User: The target is cytochrome-b5 reductase from Streptophytina: MRLSLMQGRFKYQPGQVRAFGMIAGGSGITPMFQVTRAILENPNDNTKVHLIYANVTYDDILLLEELDNMAKNYPDRFKIYYVLNQPPEVWDGGVGFVSKEMIQAHCPAPAADIQVLRCGPPPMNKAMSANLDDLGYTKEMQFQF

The starting design is a 78-residue minibinder: EDFDFDEYYPLQQKFREYSIDIDTYLLYFEDDIDEETIEYASEMLEFYEKYKDYISPRNKKRFEKFIEKFKEYLEKNQ

In silico complex, binder last:
């Protein structure tokens, strides 16, 4: 077990940012879900959450019912964009890899009062770090779990 | 051989999480990798070796496929 993964632990405090972008892959949804639920269950927390959740197939989407329920119950503060590399025949979400265009469309624009959180397998984290850097997100605007 | 219900479900959940992470890992995997990418592969394989007697056949096939692809990478980058 590598201890380096625990050194990136994120601690949330209400009012920390105006909005989060979140880019999750696979099991990386777990810390994203925990932060999102803490925000949404606090009625005095006005933080907005914009989640991109990428998997290969539809059956790989963890917490699908829970995530969809949160988006339905808190549409003003939580939005989800699912991305699948091999989607089912009928699919309304993103297709392929998480692109810079998807990030621009579904994450808050670069600003001093936002943060983009990354969590997925390391090759995906590396690709998303490069995309975010190219789009003008400073290192202070980014956090990796 | 006693069934440990308290350990079984967390173990199966971790195997599922690693199994879907394998798919995403391989999807984004590039020949120009860093230490973190290698270390995560090692973490998954160490978990597999420690607990493989309890893995489902479906998840076992995913790990075996991953092992073959990662061995191929290591041979190419000697």
């Amino acid at each position: 077990m590598r201890l380096s993964l625990m050194q990136g632990r994120f601690k949330y405090q209400p009012g920390q940012v105006r909005a989060f972008g979140m880019i999750a892959g696979g099991s990386g949804i777990t810390p994203m879900f925990q932060v999102t639920r803490a925000i949404l269950e606090n009625p005095n927390d006005n933080t907005k959450v914009h989640l991109i959740y990428a998997n290969v197939t539809y059956d790989d989407i963890l917490l699908l019912e829970e995530l969809d329920n949160m988006a339905k119950n808190y549409p003003d503060r939580f939005k989800i964009y699912y991305v699948l590399n091999q989607p089912p025949e009928v699919w309304d979400g993103g297709v392929g890899f998480v692109s810079k265009e998807m990030i621009q469309a579904h994450c808050p624009a670069p600003a001093a009062d936002i943060q983009v959180l990354r969590c997925g397998p390391p090759p995906m984290n590396k690709a998303m770090s490069a995309n975010l850097d190219d789009l003008g997100y400073t290192k202070e605007m980014q956090f990796q779990f | 051989e006693d069934f440990d219900f308290d350990e079984y479900y967390p173990l199966q959940q971790k195997f599922r999480e690693y199994s879907i992470d394998i798919d995403t890992y391989l999807l984004y995997f590039e020949d120009d990798i860093d230490e973190e990418t290698i270390e995560y592969a090692s973490e998954m394989l160490e978990f597999y070796e420690k607990y493989k007697d309890y893995i489902s056949p479906r998840n076992k096939k995913r790990f075996e496929k991953f092992i073959e692809k990662f061995k191929e990478y290591l041979e190419k980058n000697q």

Where does it sit?

Expert: Its first helix lies across target Gly26 and Ser27 and a largely nonpolar surface including Val56, Phe97 and Pro121 to Met124. Its second helix meets the prolines in that stretch, while target Asp60 and Lys126 offer polar contacts. Every structure and binding effect here is a model's prediction, with nothing measured in an assay.

User: What do the binder mutations T24L, L27Y, F29M and D34Y do?

Expert: Thr24 touches target Pro121 and Met124, Leu27 meets target Asn85 and Phe97, and Phe29 and Asp34 only graze the surface. The mutant comes out far behind in the prediction. Leu24 and Tyr27 gain contacts, including a Tyr27 hydrogen bond to target Gln86, but binder Asp21, Asp32 and Thr37 lose some, so the added bulk may unseat its neighbours. The starting design remains the template, the best so far, on which each mutant is built and judged.

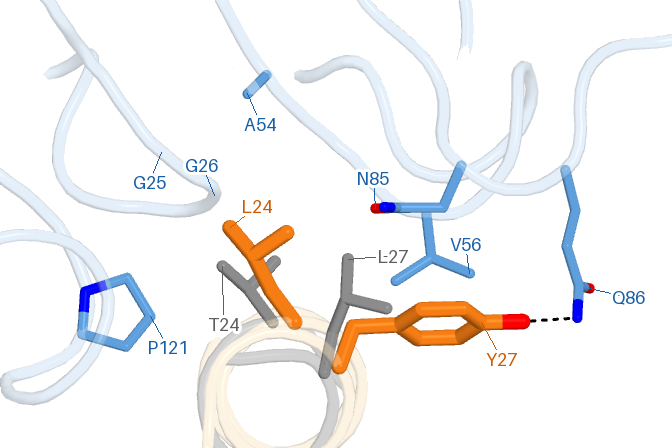
T24L and L27Y near target Val56, Gln86 and Pro121, with old side chains gray, new ones orange and target residues blue. Only one of the repeated predictions is pictured each time, with dashes for its possible hydrogen bonds; some don't hold up in repeat predictions, and the text doesn't count them.

User: And E17T with Y25W?

Expert: Glu17 rests on target Ser27, and Tyr25 on target Pro121 and Pro123. Predicted affinity decreases. Both replacements keep the same partners, so the contacts don't explain why.

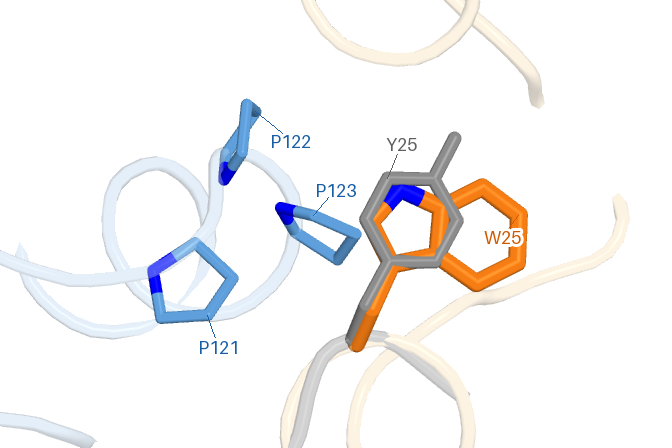
Y25W beside target Pro121, Pro122 and Pro123.

User: What about E17L and D21H?

Expert: Both original residues touch target Ser27, with Asp21 hydrogen-bonding to its backbone and side chain. The pair is expected to reduce affinity sharply, and no reliable pose emerges. Histidine probably cannot reproduce the small carboxylate's bonds, though E17L may contribute.

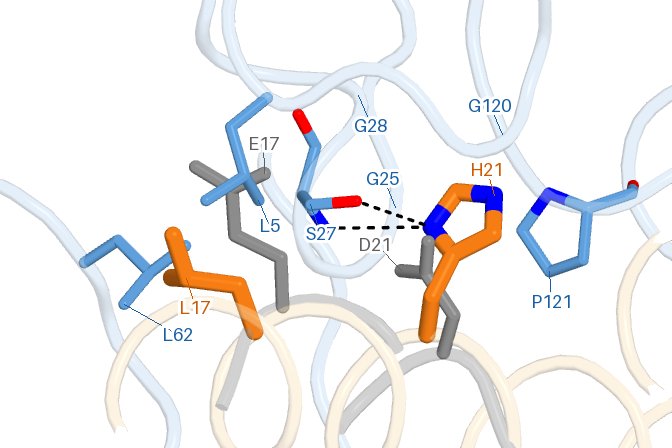
D21H and E17L near target Ser27, Leu62 and Pro121.

User: L27A, D32S, E43M and E46R?

Expert: Leu27 lies against target Asn85 and Phe97, and Asp32's backbone bonds to target Lys126; the glutamates have no lasting contact. Predicted affinity decreases greatly, and the binder's placement is uncertain. Losing leucine's nonpolar bulk is one plausible cause.

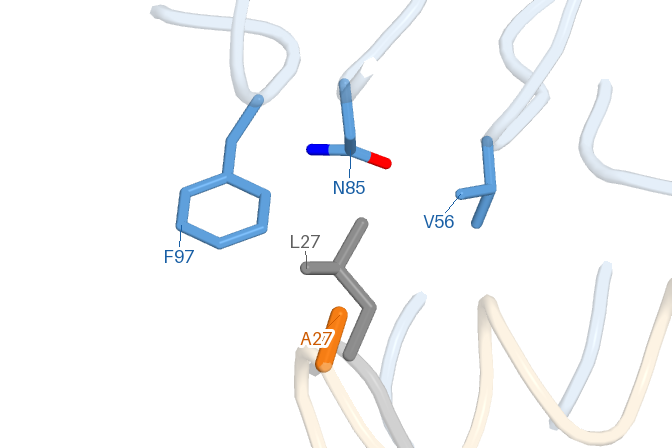
L27A beside target Val56, Asn85 and Phe97.

User: What if L27A comes with D23N?

Expert: Asp23, a helical turn from Leu27, touches target Val56 and sits near the like-charged target Asp60. This mutant falls far behind in the prediction. Asn23 gains a hydrogen bond to that aspartate, but Ala27 scarcely reaches the target and binder Asp32 loses its backbone bond. Easing the repulsion apparently cannot offset the lost packing.

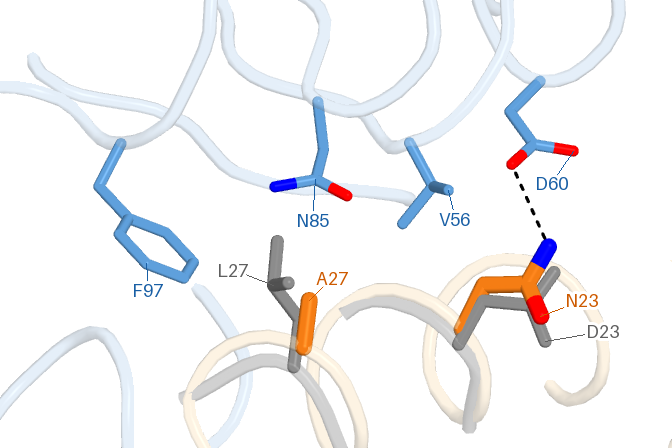
D23N and L27A near target Val56, Asp60 and Phe97.

User: How about D21Y and E39R?

Expert: Asp21 bonds to target Ser27, while Glu39 has no regular partner. A large decrease in affinity is predicted, without a dependable pose. A ring may again be too large for aspartate's niche.

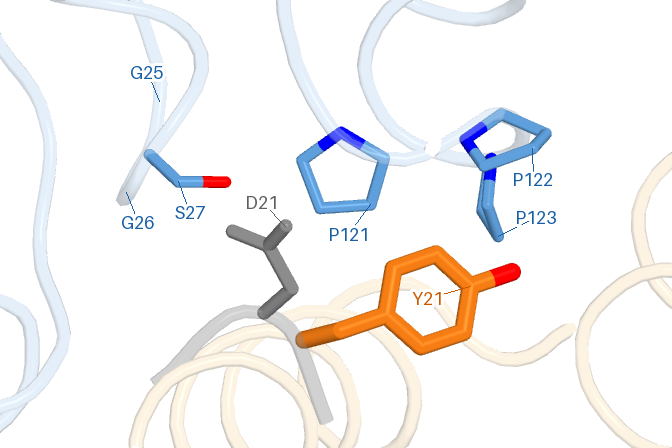
D21Y near target Gly26, Ser27 and Pro121.

User: D23E, T24D, Y25F and I33V?

Expert: Asp23 meets target Val56, Thr24 and Tyr25 share target Pro121, and Ile33 has no stable contact. The mutant comes out behind in the prediction. Glu23 and Phe25 keep their packing; Asp24 bonds to the backbone of target Gly26 but leaves target Met124. Burying a charge there may cost more than the bond returns.

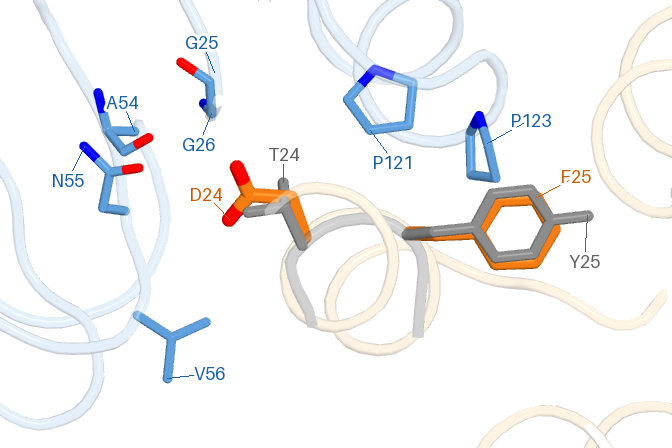
T24D and Y25F near target Gly26, Pro121 and Pro123.

User: What do D34N and E35D do?

Expert: Asp34 brushes target Lys126, and Glu35 has no consistent partner. These mutations are expected to reduce affinity greatly. Neither new residue holds a contact. Removing a negative charge near the lysine might matter, but the contacts hardly explain so large an effect.

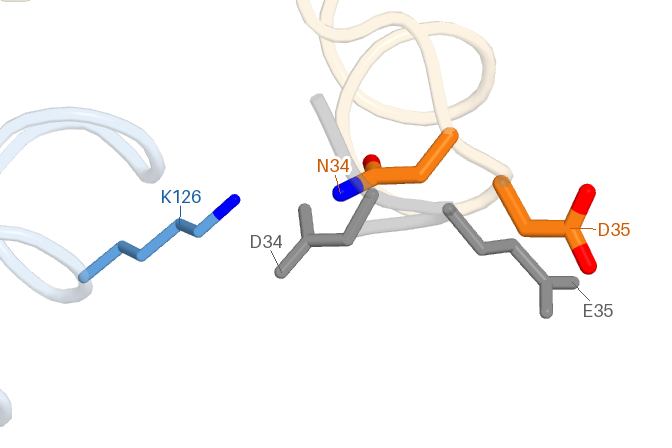
D34N and E35D with target Lys126.

User: Y25E, L27Y, Y28F and T37F?

Expert: Tyr25 and Thr37 touch target Pro123, and Leu27 target Phe97. Tyr28 nestles among target Phe97, Pro123, Met124, Ala127 and Met128, and bonds to the backbone of target Val98. Predicted affinity decreases steeply, leaving the pose unresolved. Phenylalanine lacks the hydroxyl for that bond, though any of the four mutations could be responsible.

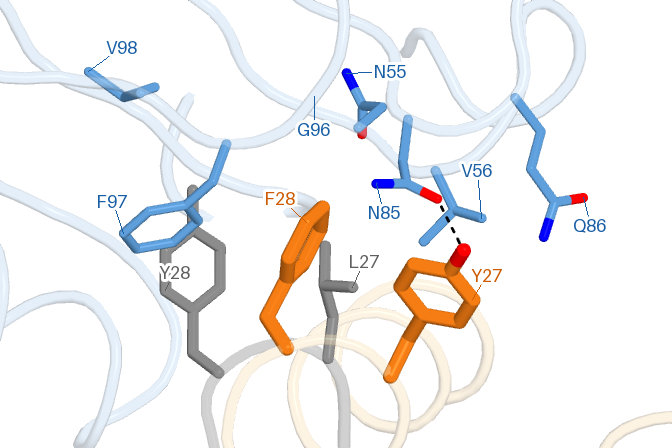
Y28F and L27Y near target Asn85, Phe97 and Val98.

User: And T37I with E39W?

Expert: In the second helix, Thr37 touches target Pro123, while Glu39 makes no steady contact. The prediction puts this mutant far behind. Trp39 reaches target Met1 and Arg2, but Ile37 only skims the prolines, and the binder loses Asp32's backbone bond and Arg62's salt bridge to target Asp60. The new contacts may come at the expense of better ones.

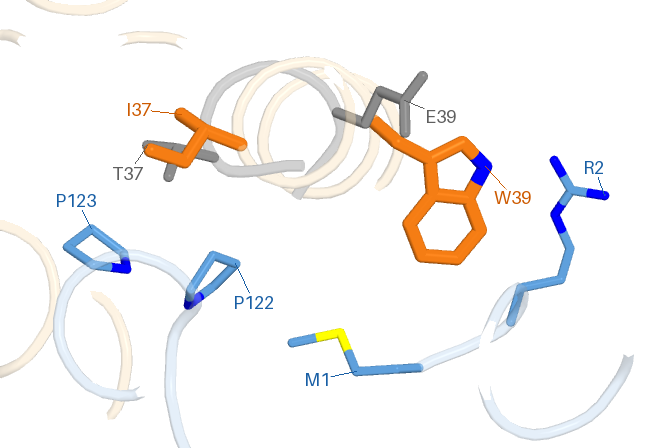
T37I and E39W with target Met1, Arg2, Pro122 and Pro123.

User: L27K and R62N?

Expert: Leu27 covers target Phe97, and Arg62, in the third helix, pairs with target Asp60. Affinity is predicted to decrease sharply, and no trustworthy pose appears. A charge on a nonpolar patch and a missing salt bridge could both hurt.

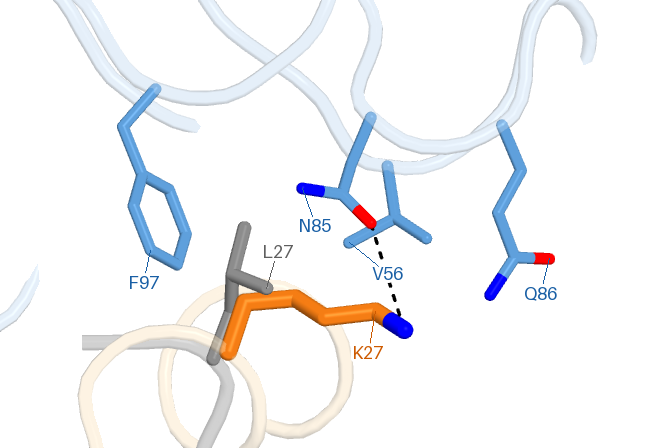
L27K near target Val56, Asn85 and Phe97.

User: What about D21W and Y28V?

Expert: Asp21 bonds to target Ser27, and Tyr28 to target Val98. This pair is expected to reduce affinity severely, with the binding mode left unclear. Tryptophan probably crowds a polar site, while valine would underfill tyrosine's pocket.

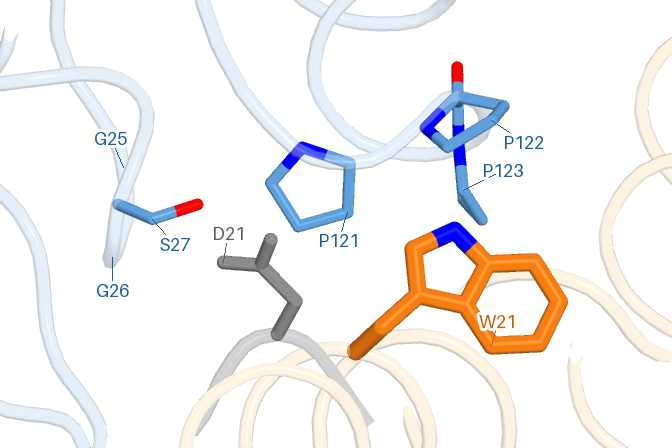
D21W near target Gly26, Ser27 and Pro121.

User: E17M, D23E, E43Y and E46Q?

Expert: Glu17 touches target Ser27 and Asp23 target Val56; the other two lack regular partners. The mutant lands far behind in the prediction. Met17 and Glu23 keep those contacts, Tyr43 reaches target Met1 and Arg2, and the binder shifts. As with Trp39, reaching the target's N terminus may disturb the fit.

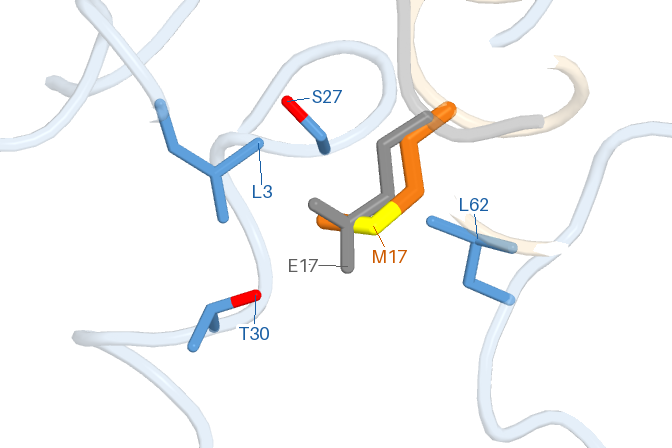
E17M near target Ser27, Thr30 and Leu62.

User: How about R58K and Y73F?

Expert: Both positions are in the third helix, without lasting target contact. Predicted affinity increases, and this mutant becomes the template. Neither new residue engages the target, although binder Arg16 now touches target Leu62. The contacts offer no direct explanation; the helices may settle differently.

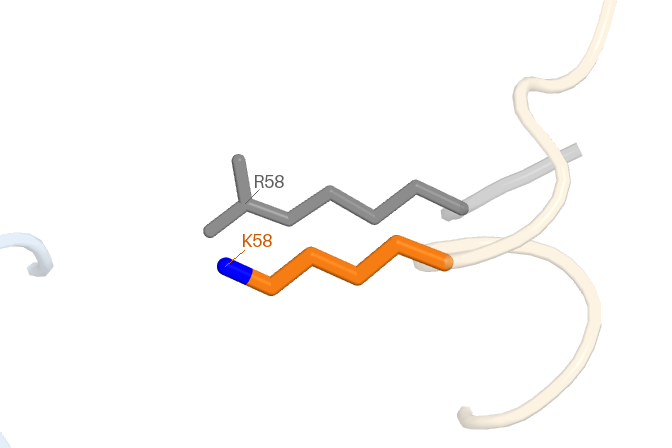
R58K, with no target residue close enough to draw.

User: R16K and Y40F?

Expert: Arg16 bonds to the backbone of target Asp59 and touches target Leu62; Tyr40 rests on target Pro122. The mutant comes out far behind the new template in the prediction. Phe40 keeps its contact, but Lys16 loses the bond. Elsewhere, binder Asp34 gains a salt bridge while Tyr28 and Asp32 lose contacts. Arginine's longer reach probably matters.

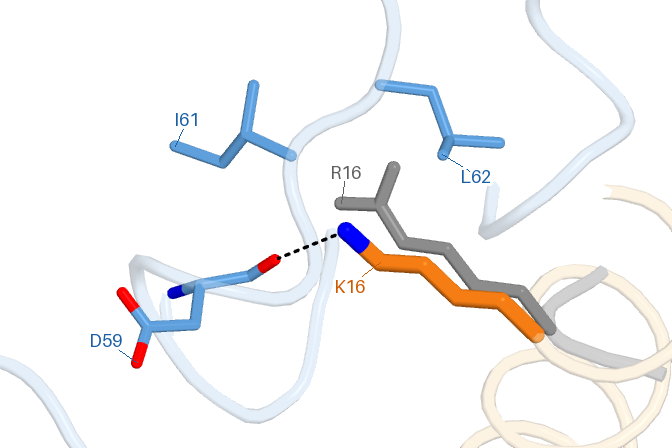
R16K beside target Asp59, Ile61 and Leu62.

User: And R16Y, E17R, D23T and Y25H?

Expert: The original residues meet target Asp59, Ser27, Val56 and Pro123, respectively. Predicted affinity decreases greatly, and the binder cannot be placed reliably. Losing Arg16's bond may contribute, but nothing isolates it.

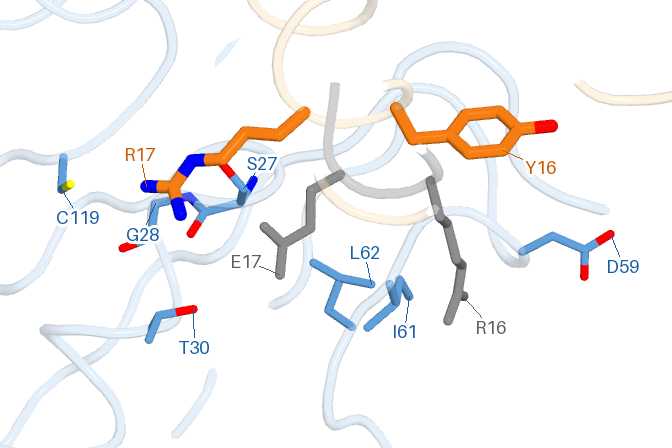
R16Y and E17R laid onto the template's pose, near target Ser27, Asp59 and Leu62.

User: T24I, Y25F, D32Y and E68P?

Expert: Thr24 touches target Pro121 and Met124, and Tyr25 target Pro121 and Pro123. Asp32 has a backbone bond and salt bridge to target Lys126; Glu68 has no steady partner. The combination is expected to enhance affinity and becomes the template.

Ile24 adds target Gly25, Phe25 keeps only target Pro123, and Tyr32 trades the polar links for packing on target Pro123, Lys126 and Ala127. Binder Asp34 now pairs with that lysine and Phe29 settles on target Pro123, though binder Arg16 and Glu36 each shed a partner. Broader nonpolar coverage may explain the gain, but no single mutation can take the credit.

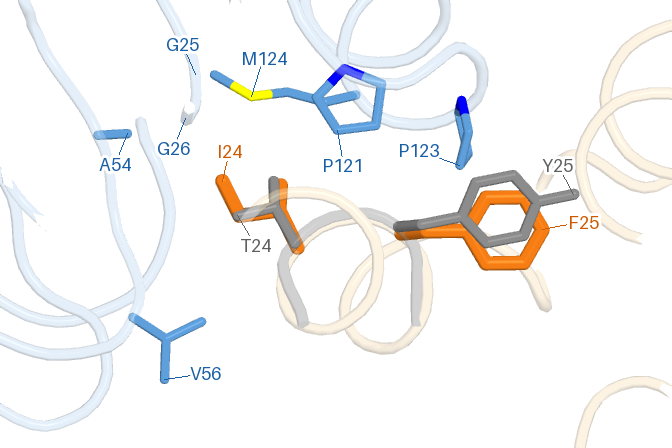
T24I and Y25F near target Gly25, Pro121, Pro123 and Met124.

User: What about E17Y, I20H, I24H and Y32I?

Expert: Glu17 and Ile20 share target Leu62, Ile20 and Ile24 cover target Gly26 and Gly25, and Tyr32 lies along target Lys126. Predicted affinity decreases sharply, with no convincing pose. Polar histidine rings may fit poorly where the isoleucines approach the target's backbone.

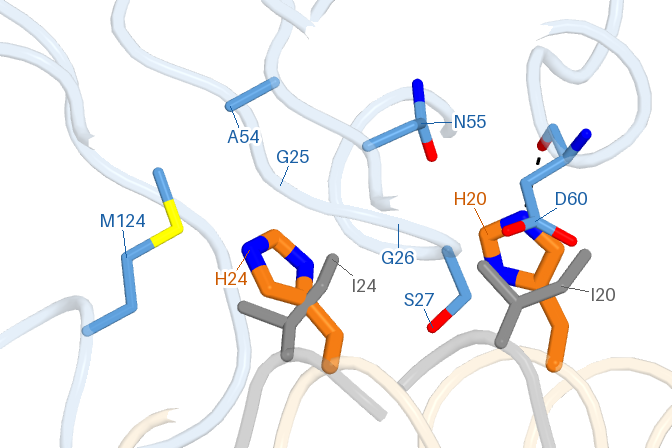
I24H and I20H near target Gly25, Gly26, Asp60 and Met124.

User: F25L, Y28R, F29N and D34N?

Expert: Both phenylalanines touch target Pro123, Tyr28 fills its pocket, and Asp34 pairs with target Lys126. This mutant ends up far behind in the prediction. Leu25 keeps its contact, but Arg28 loses target Val98, Met124, Ala127 and Met128. Asn29 disengages, and the lysine's salt bridges to binder positions 34 and 36 vanish. Lost packing and charge pairing probably both count.

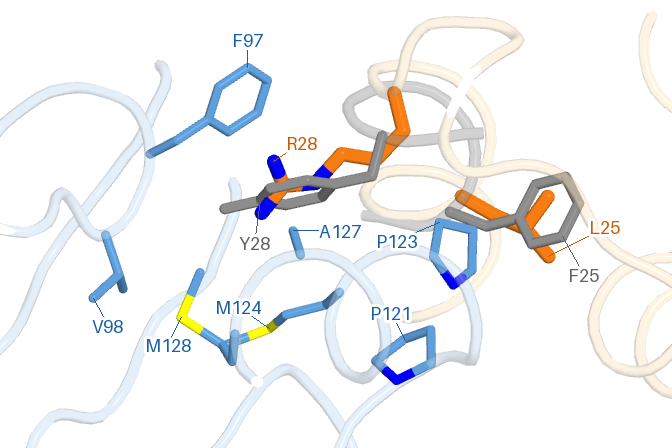
Y28R and F25L near target Phe97, Val98, Pro123 and Met124.

User: Which design is best overall?

Expert: The template carrying T24I, Y25F, D32Y, R58K, E68P and Y73F comes out far ahead of the start in the prediction, with a confidently modelled interface: EDFDFDEYYPLQQKFREYSIDIDIFLLYFEDYIDEETIEYASEMLEFYEKYKDYISPKNKKRFEKFIPKFKEFLEKNQ

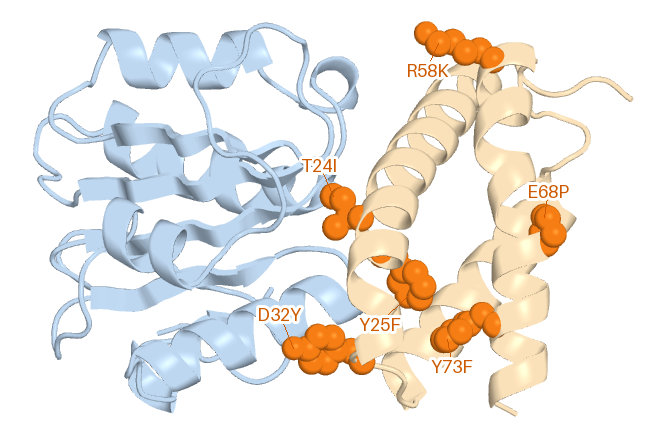
The final complex, with the target pale blue, the binder pale orange and side chains changed from the start as orange spheres.

User: What does this target want from a binder?

Expert: The predictions favor a first helix with nonpolar Ile20, Ile24 and Leu27, and with Tyr28 filling the pocket by target Phe97 while bonding to the backbone. Aromatic Phe25, Phe29, Tyr32 and Tyr40 cover the target's prolines. On the polar side, they favor small Asp21 at target Ser27, long Arg16 and Arg62 at target Asp59 and Asp60, and acidic Asp34 and Glu36 beside target Lys126.

They disfavor rings at binder position 21, charges at 24, 27 or 28, a shortened side chain at 27, and aromatics at 39 or 43 reaching for the target's N terminus. Since every mutant combines mutations, each single-position preference remains an inference.